# A minibinder on a helical surface of mixed charge

The site poses a problem of mixed chemistry: hydrophobic side chains lie among acidic, basic and neutral polar ones, so a binder has to cover the greasy surface without leaving a charge buried and unpaired. The target is a SMODS and SLOG-associating 2TM effector domain-containing protein from Gammaproteobacteria, possibly just one domain of it, and the binder is a 64-residue minibinder. All structures and binding effects here are computed predictions, not measurements.

Target sequence: MEEYKKTCEDELDWVVVNQLHEATLQMSKSCFEFKKICVGLIGATLAILAKLTDGKLDHSYFYITFILCFGFWIADFSAYYFQRKTRIAMNNRLIALANRNLINGYPTENLEVTWFKAAFNHSMALYYTFAIIEFIGWLVYVHMGK

Starting binder: MSKEEKERLKKIVKERMREGAALPGFAPDEEFDELEKEADKAETLEEIKEILNAFFEKYGYPPQ

In silico complex, binder last:
Amino acid sequence: MEEYKKTCEDELDWVVVNQLHEATLQMSKSCFEFKKICVGLIGATLAILAKLTDGKLDHSYFYITFILCFGFWIADFSAYYFQRKTRIAMNNRLIALANRNLINGYPTENLEVTWFKAAFNHSMALYYTFAIIEFIGWLVYVHMGK
Amino acid sequence: MSKEEKERLKKIVKERMREGAALPGFAPDEEFDELEKEADKAETLEEIKEILNAFFEKYGYPPQ
Repeated sequence: MEEYKKTCEDELDWVVVNQLHEATLQMSKSCFEFKKICVGLIGATLAILAKLTDGKLDHSYFYITFILCFGFWIADFSAYYFQRKTRIAMNNRLIALANRNLINGYPTENLEVTWFKAAFNHSMALYYTFAIIEFIGWLVYVHMGK
Repeated sequence: MSKEEKERLKKIVKERMREGAALPGFAPDEEFDELEKEADKAETLEEIKEILNAFFEKYGYPPQ
């Protein structure tokens, strides 16, 4: 077995890797919190609207919930985008560590990040589901209002 | 720590901080100059590691 000898540069790179790992976890936590807050606020808003409209359905149920869903979707995919950028930076440091220590075959994630990929993926499914339900509900509401 | 080794570590710290500034934390340019001055005062590897940690905690991402 080859003996691993950690250099001062390796120690500094491990500091960077640890910091980027913590940042990745924080951004992932933020994405989850946005979903929890979104669900809670939509629920609370519907309850308030039901009280204010005497249980009568009107356009405000759809407009307000859509705006909330859209706003949280923007916040969520923004955090997701930067979480992916942070993971790319962390993986680059890990690759540099492996290469400097002549460790071949270090596995790398195929990480690619664009704003489109952050906005449209399975992690954002909650917002797509709400948007579809809200749109279908609105179509039914408009059709029944005849 | 030798003078030559210290200069090499300072260069590495500056490079790592510049790479970190591509993240959303955004450090102003004068912060890199101040950190280079702090690195000049450092006498041990552990002091340099503390400087690097402090930079990332301030300008990397907000920790929770």

Binder helices 1 and 3 lay hydrophobic side chains over target C8, L12, V15 and V16. Around them, salt bridges join binder R8, R16 and K49 to the target's acids, and binder E19 to target R93. The binder's C-terminal loop reaches target A23, Q26, M27 and T86. Each mutant is made from, and compared with, the best design so far, which I call the template.

## The contact faces of helices 1 and 3

We begin with E19→N/E57→S. Binder E19, on helix 1, pairs with target R93, while E57, on helix 3, only grazes target Q19. With these replacements, the modelled complex seems far more loosely bound. The mutant has no reliable pose to inspect. Losing the salt bridge is a plausible cause, but the two changes cannot be separated.

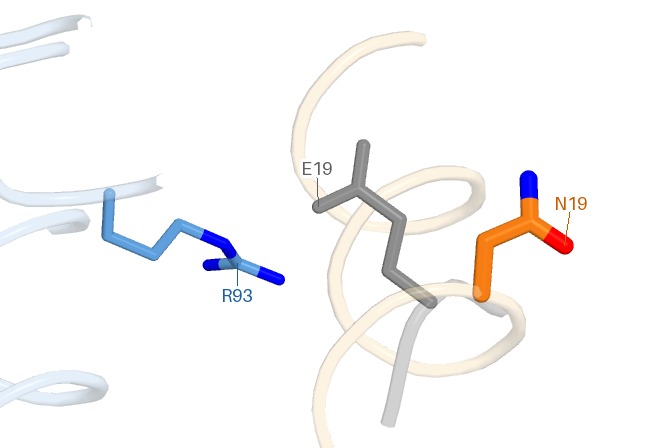
Binder E19→N beside target R93, with the old side chain in gray, the new one in orange and the target in blue. The close-ups each come from a single predicted structure, whose polar contacts are dashed; the text counts only contacts that most of the models share.

Consider E5→L/N53→Y. Binder E5 on helix 1 brushes target C8, and N53 on helix 3 hydrogen-bonds to target Q19. Relative to the template, predicted affinity is sharply lowered, and the binder's placement becomes uncertain. A tyrosine probably cannot reproduce the short amide's hydrogen bond, although the leucine may share the blame.

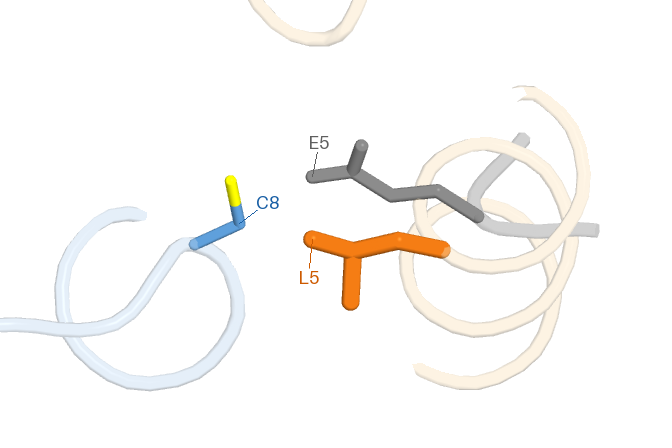
Binder E5→L near target C8, with the mutant laid onto the template's pose.

L45→F/F56→Q changes two hydrophobic residues of helix 3: L45 rests on target C8, and F56 covers target V16 and Q19. All told, this mutant is predicted to bind much more weakly. No trustworthy complex emerges, so I can only suggest crowding at position 45, lost aromatic packing at position 56, or both.

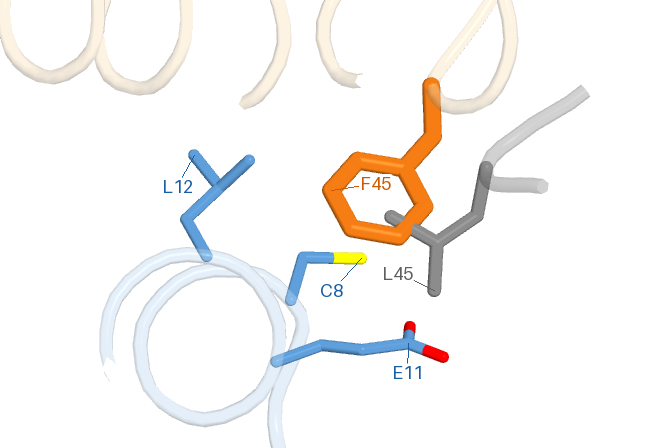
Binder L45→F with target C8, E11 and L12.

E19→F/E57→Y puts aromatic rings in place of the glutamates that pair with target R93 and skim target Q19. The computed interaction suffers badly, leaving no well-defined binding mode. A ring can stack against arginine, but nothing here suggests that such stacking makes up for the lost carboxylate. The second replacement again clouds the attribution.

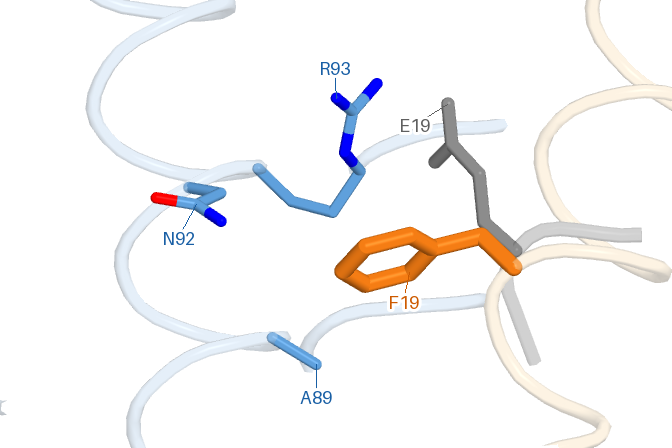
Binder E19→F with target A89, N92 and R93.

L45→W changes only the leucine lying against target C8. Benchmarked against the template, the mutant ranks far lower for predicted binding and cannot be placed with confidence. The likely reading is that an indole is too bulky for this spot, which would also fit the earlier mutant carrying phenylalanine here.

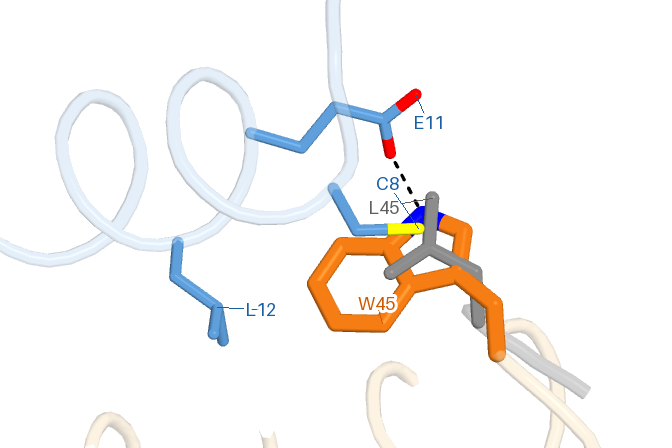
Binder L45→W with target C8, E11 and L12.

R16→K alters a busy residue of helix 1. The arginine bridges target E9 and D13 and lies against target V16 and R93, with the positive charges of target R93 and R100 close by. With lysine, the modelled complex seems much more loosely bound, and its geometry is unresolved. Since the charge is unchanged, this template may depend on the guanidinium's reach and its ability to engage both acids.

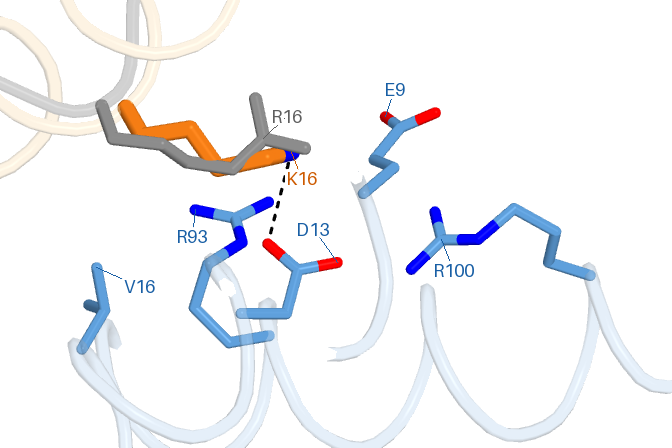
Binder R16→K among target E9, D13, V16, R93 and R100.

Now take E19→I, which removes the partner of target R93 and changes nothing else. Predicted affinity falls far below the template's, again without a dependable pose. Position 19 therefore matters in its own right in the starting design. The lost charge pair is one likely reason, and a β-branched side chain may also sit poorly in this part of the helix.

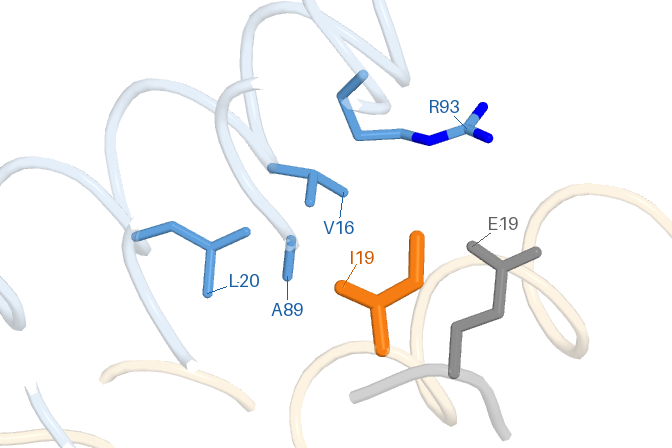
Binder E19→I with target V16, L20, A89 and R93.

## Helix 3 and the C-terminal loop

In I48→L/P63→F, the helix 3 isoleucine sits against target L12, and the loop proline hardly reaches target Q26. All told, this mutant is predicted to bind more strongly, and it becomes the template.

Binder F63 now lies on target S78 and A79, whereas L48 makes only glancing contact with target L12. Helix 1 adjusts too: binder L9 gains target L12 and binder L23 gains target A89, while binder I12 loses target L12 and binder P24 loses target F82. I suspect the gain comes from the phenyl ring covering fresh surface, but neither replacement is tested alone.

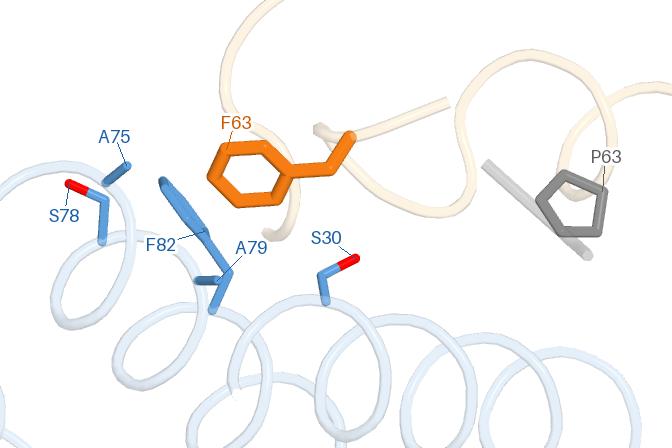
Binder P63→F with target S30, A75, S78, A79 and F82, the old binder laid onto the new pose.

L52→Y/G60→N also combines a helix position with a loop position. Binder L52 nestles among target L12, V15 and V16, and G60 lightly touches target A23. The predicted interaction suffers greatly, and no convincing arrangement is found. Tyrosine may be too large and polar for that aliphatic patch, or the loop may need glycine's backbone freedom.

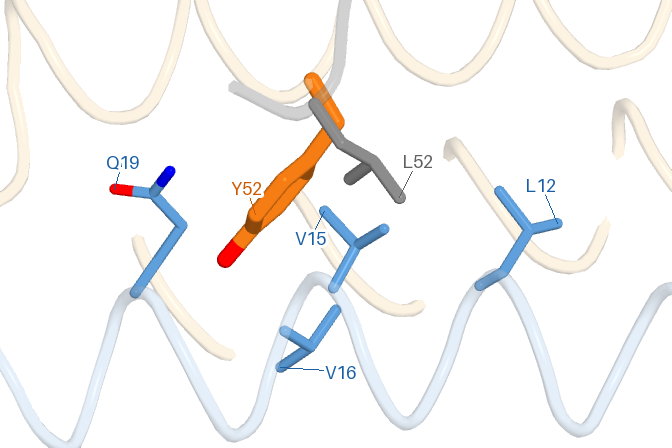
Binder L52→Y with target L12, V15, V16 and Q19.

## The charged side of helix 1

R16→K returns, now on the template carrying L48 and F63, where the arginine still bridges target E9 and D13. Against this template, the mutant ranks about equally for predicted binding. The lysine keeps the bridge to target D13 and leans on target L12 and V16. Binder P24 picks up target F82 and K85, while binder L9, Y61 and F63 each give up some packing. The same replacement was very costly in the starting design, so better anchoring elsewhere may have made the arginine less critical.

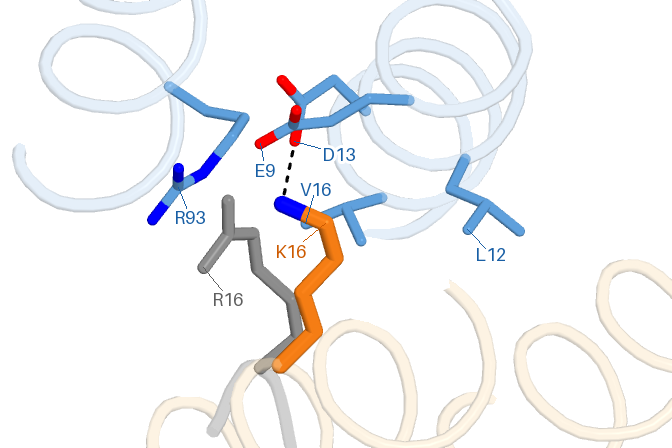
Binder R16→K with target E9, L12, D13, V16 and R93.

R16→H/L23→Y replaces that bridging arginine along with the leucine resting on target A89. With both changes, the modelled complex seems about as tightly bound as before. Binder H16 contacts target V16 and L20 and hydrogen-bonds to target Q19, while Y23 meets target F82 and hydrogen-bonds to target T86, including its backbone. The salt bridges from binder positions 16 and 19 are gone, and nearby packing is reshuffled. New contacts may be offsetting lost ones, so neither replacement is necessarily neutral alone. The template stays.

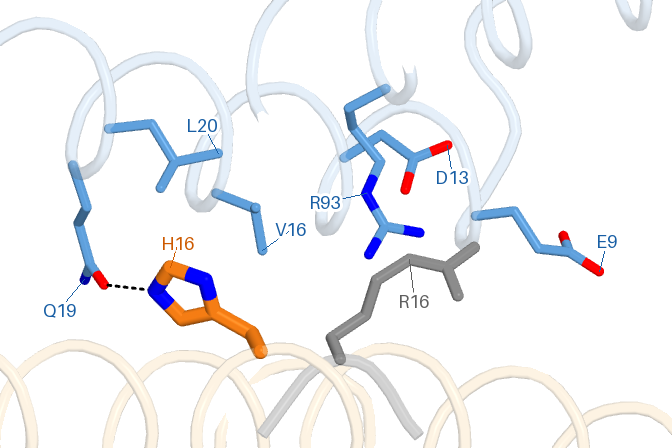
Binder R16→H with target E9, D13, V16, Q19, L20 and R93.

Consider R8→K, earlier in helix 1, where the arginine forms a salt bridge with target E9. Predicted affinity is neither appreciably raised nor lowered. The lysine scarcely reaches that acid, which suggests the bridge is worth little, perhaps because binder R16 also pairs with it. The template keeps R8.

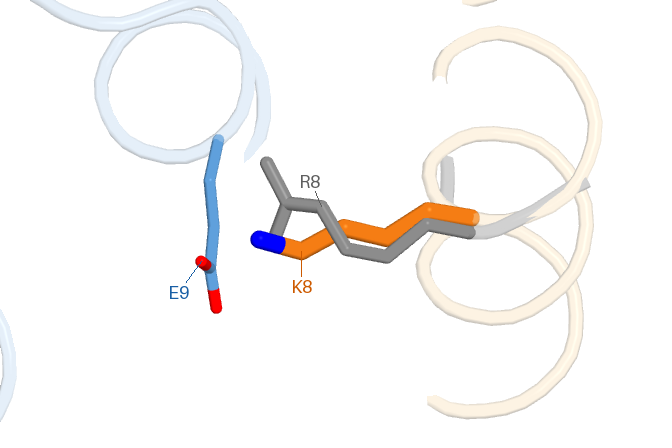
Binder R8→K beside target E9.

E19→D keeps the charge facing target R93 but shortens the side chain by a methylene. On balance, this mutant is expected to bind more weakly. The aspartate still makes the salt bridge and also touches target V16, so charge pairing is not the whole story. Binder L9, L23 and Y61 lose their contacts with target L12, A89 and A23, respectively, while binder I12 and P24 gain packing. Holding the bridge with a shorter arm may draw the binder into a less favorable fit.

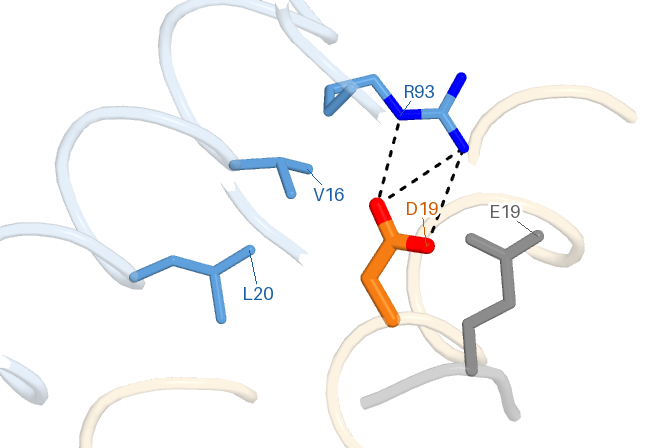
Binder E19→D with target V16, L20 and R93.

## The far end of helix 1

P24→Y replaces a proline that only skims target F82. The computed interaction benefits, and Y24 joins L48 and F63 in the template. The tyrosine ring lies against target F82 and hydrogen-bonds to target T86. Binder Y61 gains a hydrogen bond to target S30 but leaves target A23, and binder L52 loses target V16. A larger side chain probably fits this surface better, and removing proline may also ease the helical backbone.

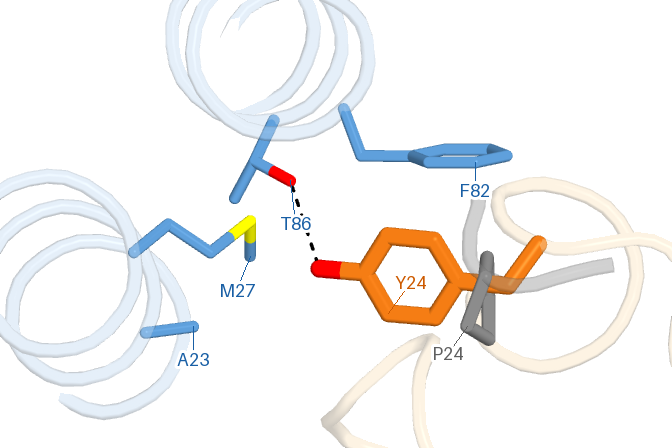
Binder P24→Y with target A23, M27, F82 and T86.

Y24→L then takes away the ring on target F82 and the hydrogen bond to target T86. Set against the new template, the mutant ranks about the same for predicted binding and is not carried forward. The leucine only brushes target M27, F82 and T86, but binder L23, L52 and F56 gain packing on target T86, V16 and L20, respectively, while binder Y61 loses target M27 and S30. Tyrosine's particular contacts thus look dispensable. Either the repacking compensates, or much of the earlier gain comes from removing proline.

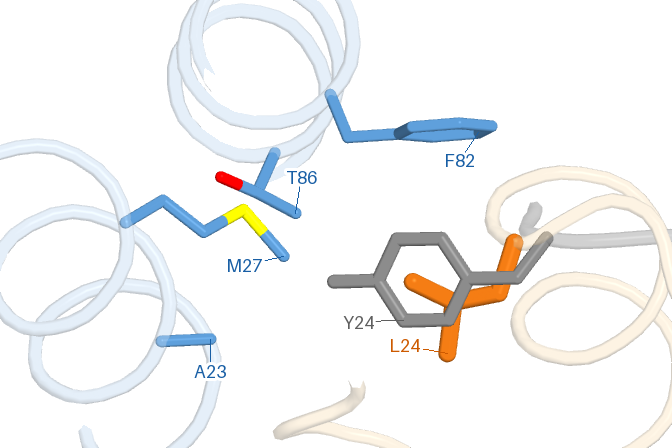
Binder Y24→L with target A23, M27, F82 and T86.

## Around the rim of the interface

K49→M removes a charge from helix 3, where the lysine pairs with target E11 and lies along target E11 and V15. With methionine, the modelled complex seems roughly as tightly bound, and the template is unchanged. Packing on target V15 survives, and binder E46 no longer sits near the like charge of target E11. That relief may balance the lost bridge, or the lysine's hydrocarbon stem may be its useful part.

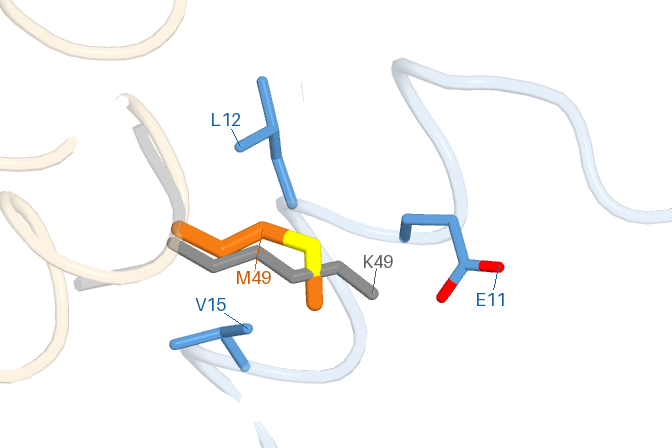
Binder K49→M with target E11, L12 and V15.

Take E19→D again, this time with Y24 present and the glutamate still paired with target R93. Predicted affinity is essentially level with the template's, and E19 stays. The aspartate makes no lasting target contact, and binder Y61 loses its hydrogen bond to target S30. Since this replacement was harmful earlier, I infer that Y24 helps hold this end of the helix and lessens the demands on position 19.

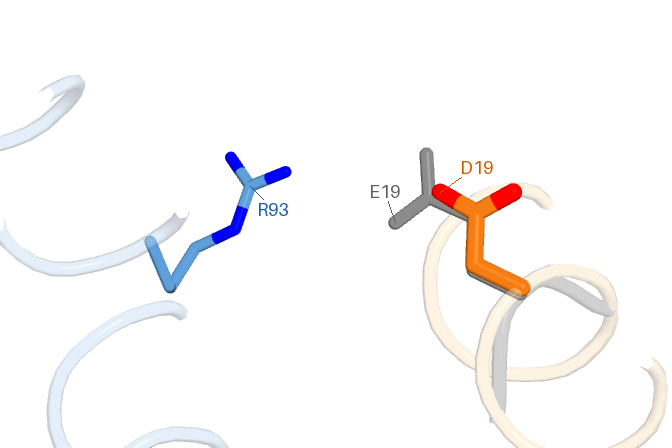
Binder E19→D with target R93.

F63→W enlarges the loop aromatic, which in this template covers target S78, A79 and F82. All told, the mutant is predicted to bind much as the template does, so F63 is retained. The indole keeps target A79 and trades the other partners for target M27, while binder L23 gains target T86. A loop can presumably adjust to a larger ring more easily than a packed helix can.

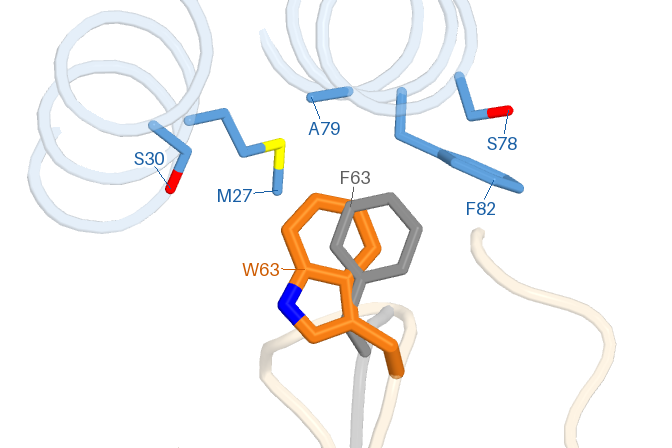
Binder F63→W with target M27, S30, S78, A79 and F82.

## The interface as a whole

The best design carries P24→Y/I48→L/P63→F. It ranks far above the start for predicted binding, and its interface is modelled with confidence.

Final binder: MSKEEKERLKKIVKERMREGAALYGFAPDEEFDELEKEADKAETLEELKEILNAFFEKYGYPFQ

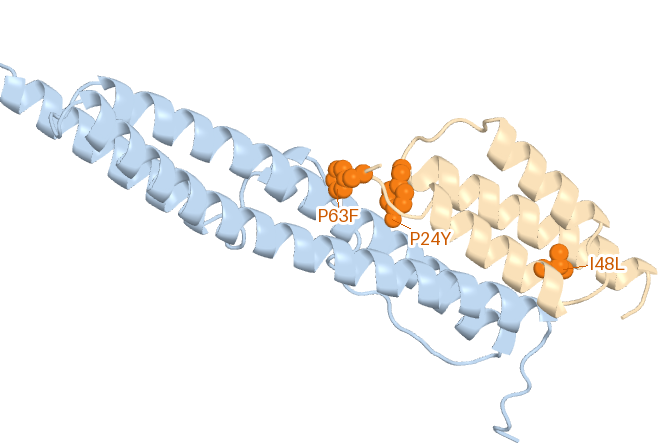
The final complex, with the target in pale blue, the binder in pale orange and the side chains changed by P24→Y/I48→L/P63→F as orange spheres.

The predictions favor a hydrophobic core, built from binder L9, V13, L45, L52 and F56, over target C8, L12, V15 and V16, with binder N53 hydrogen-bonding to target Q19 alongside. They argue against tryptophan at position 45. Phenylalanine there, tyrosine at 52 or 53 and glutamine at 56 also look risky, though each appears only with a second replacement.

Beyond that core, they favor covering the target patch of S78, A79, F82 and T86. Binder position 63 accepts phenylalanine or tryptophan, both seen only alongside L48, and position 24 does better with tyrosine or leucine than with proline.

Among the charges, the safest predicted choices are binder R16 facing target E9 and D13, and binder E19 facing target R93. Both tolerate certain replacements in the improved templates, but changing either is best avoided until the binder is well anchored elsewhere. The salt bridges at binder positions 8 and 49 appear optional in the templates tested, where lysine and methionine, respectively, serve about as well.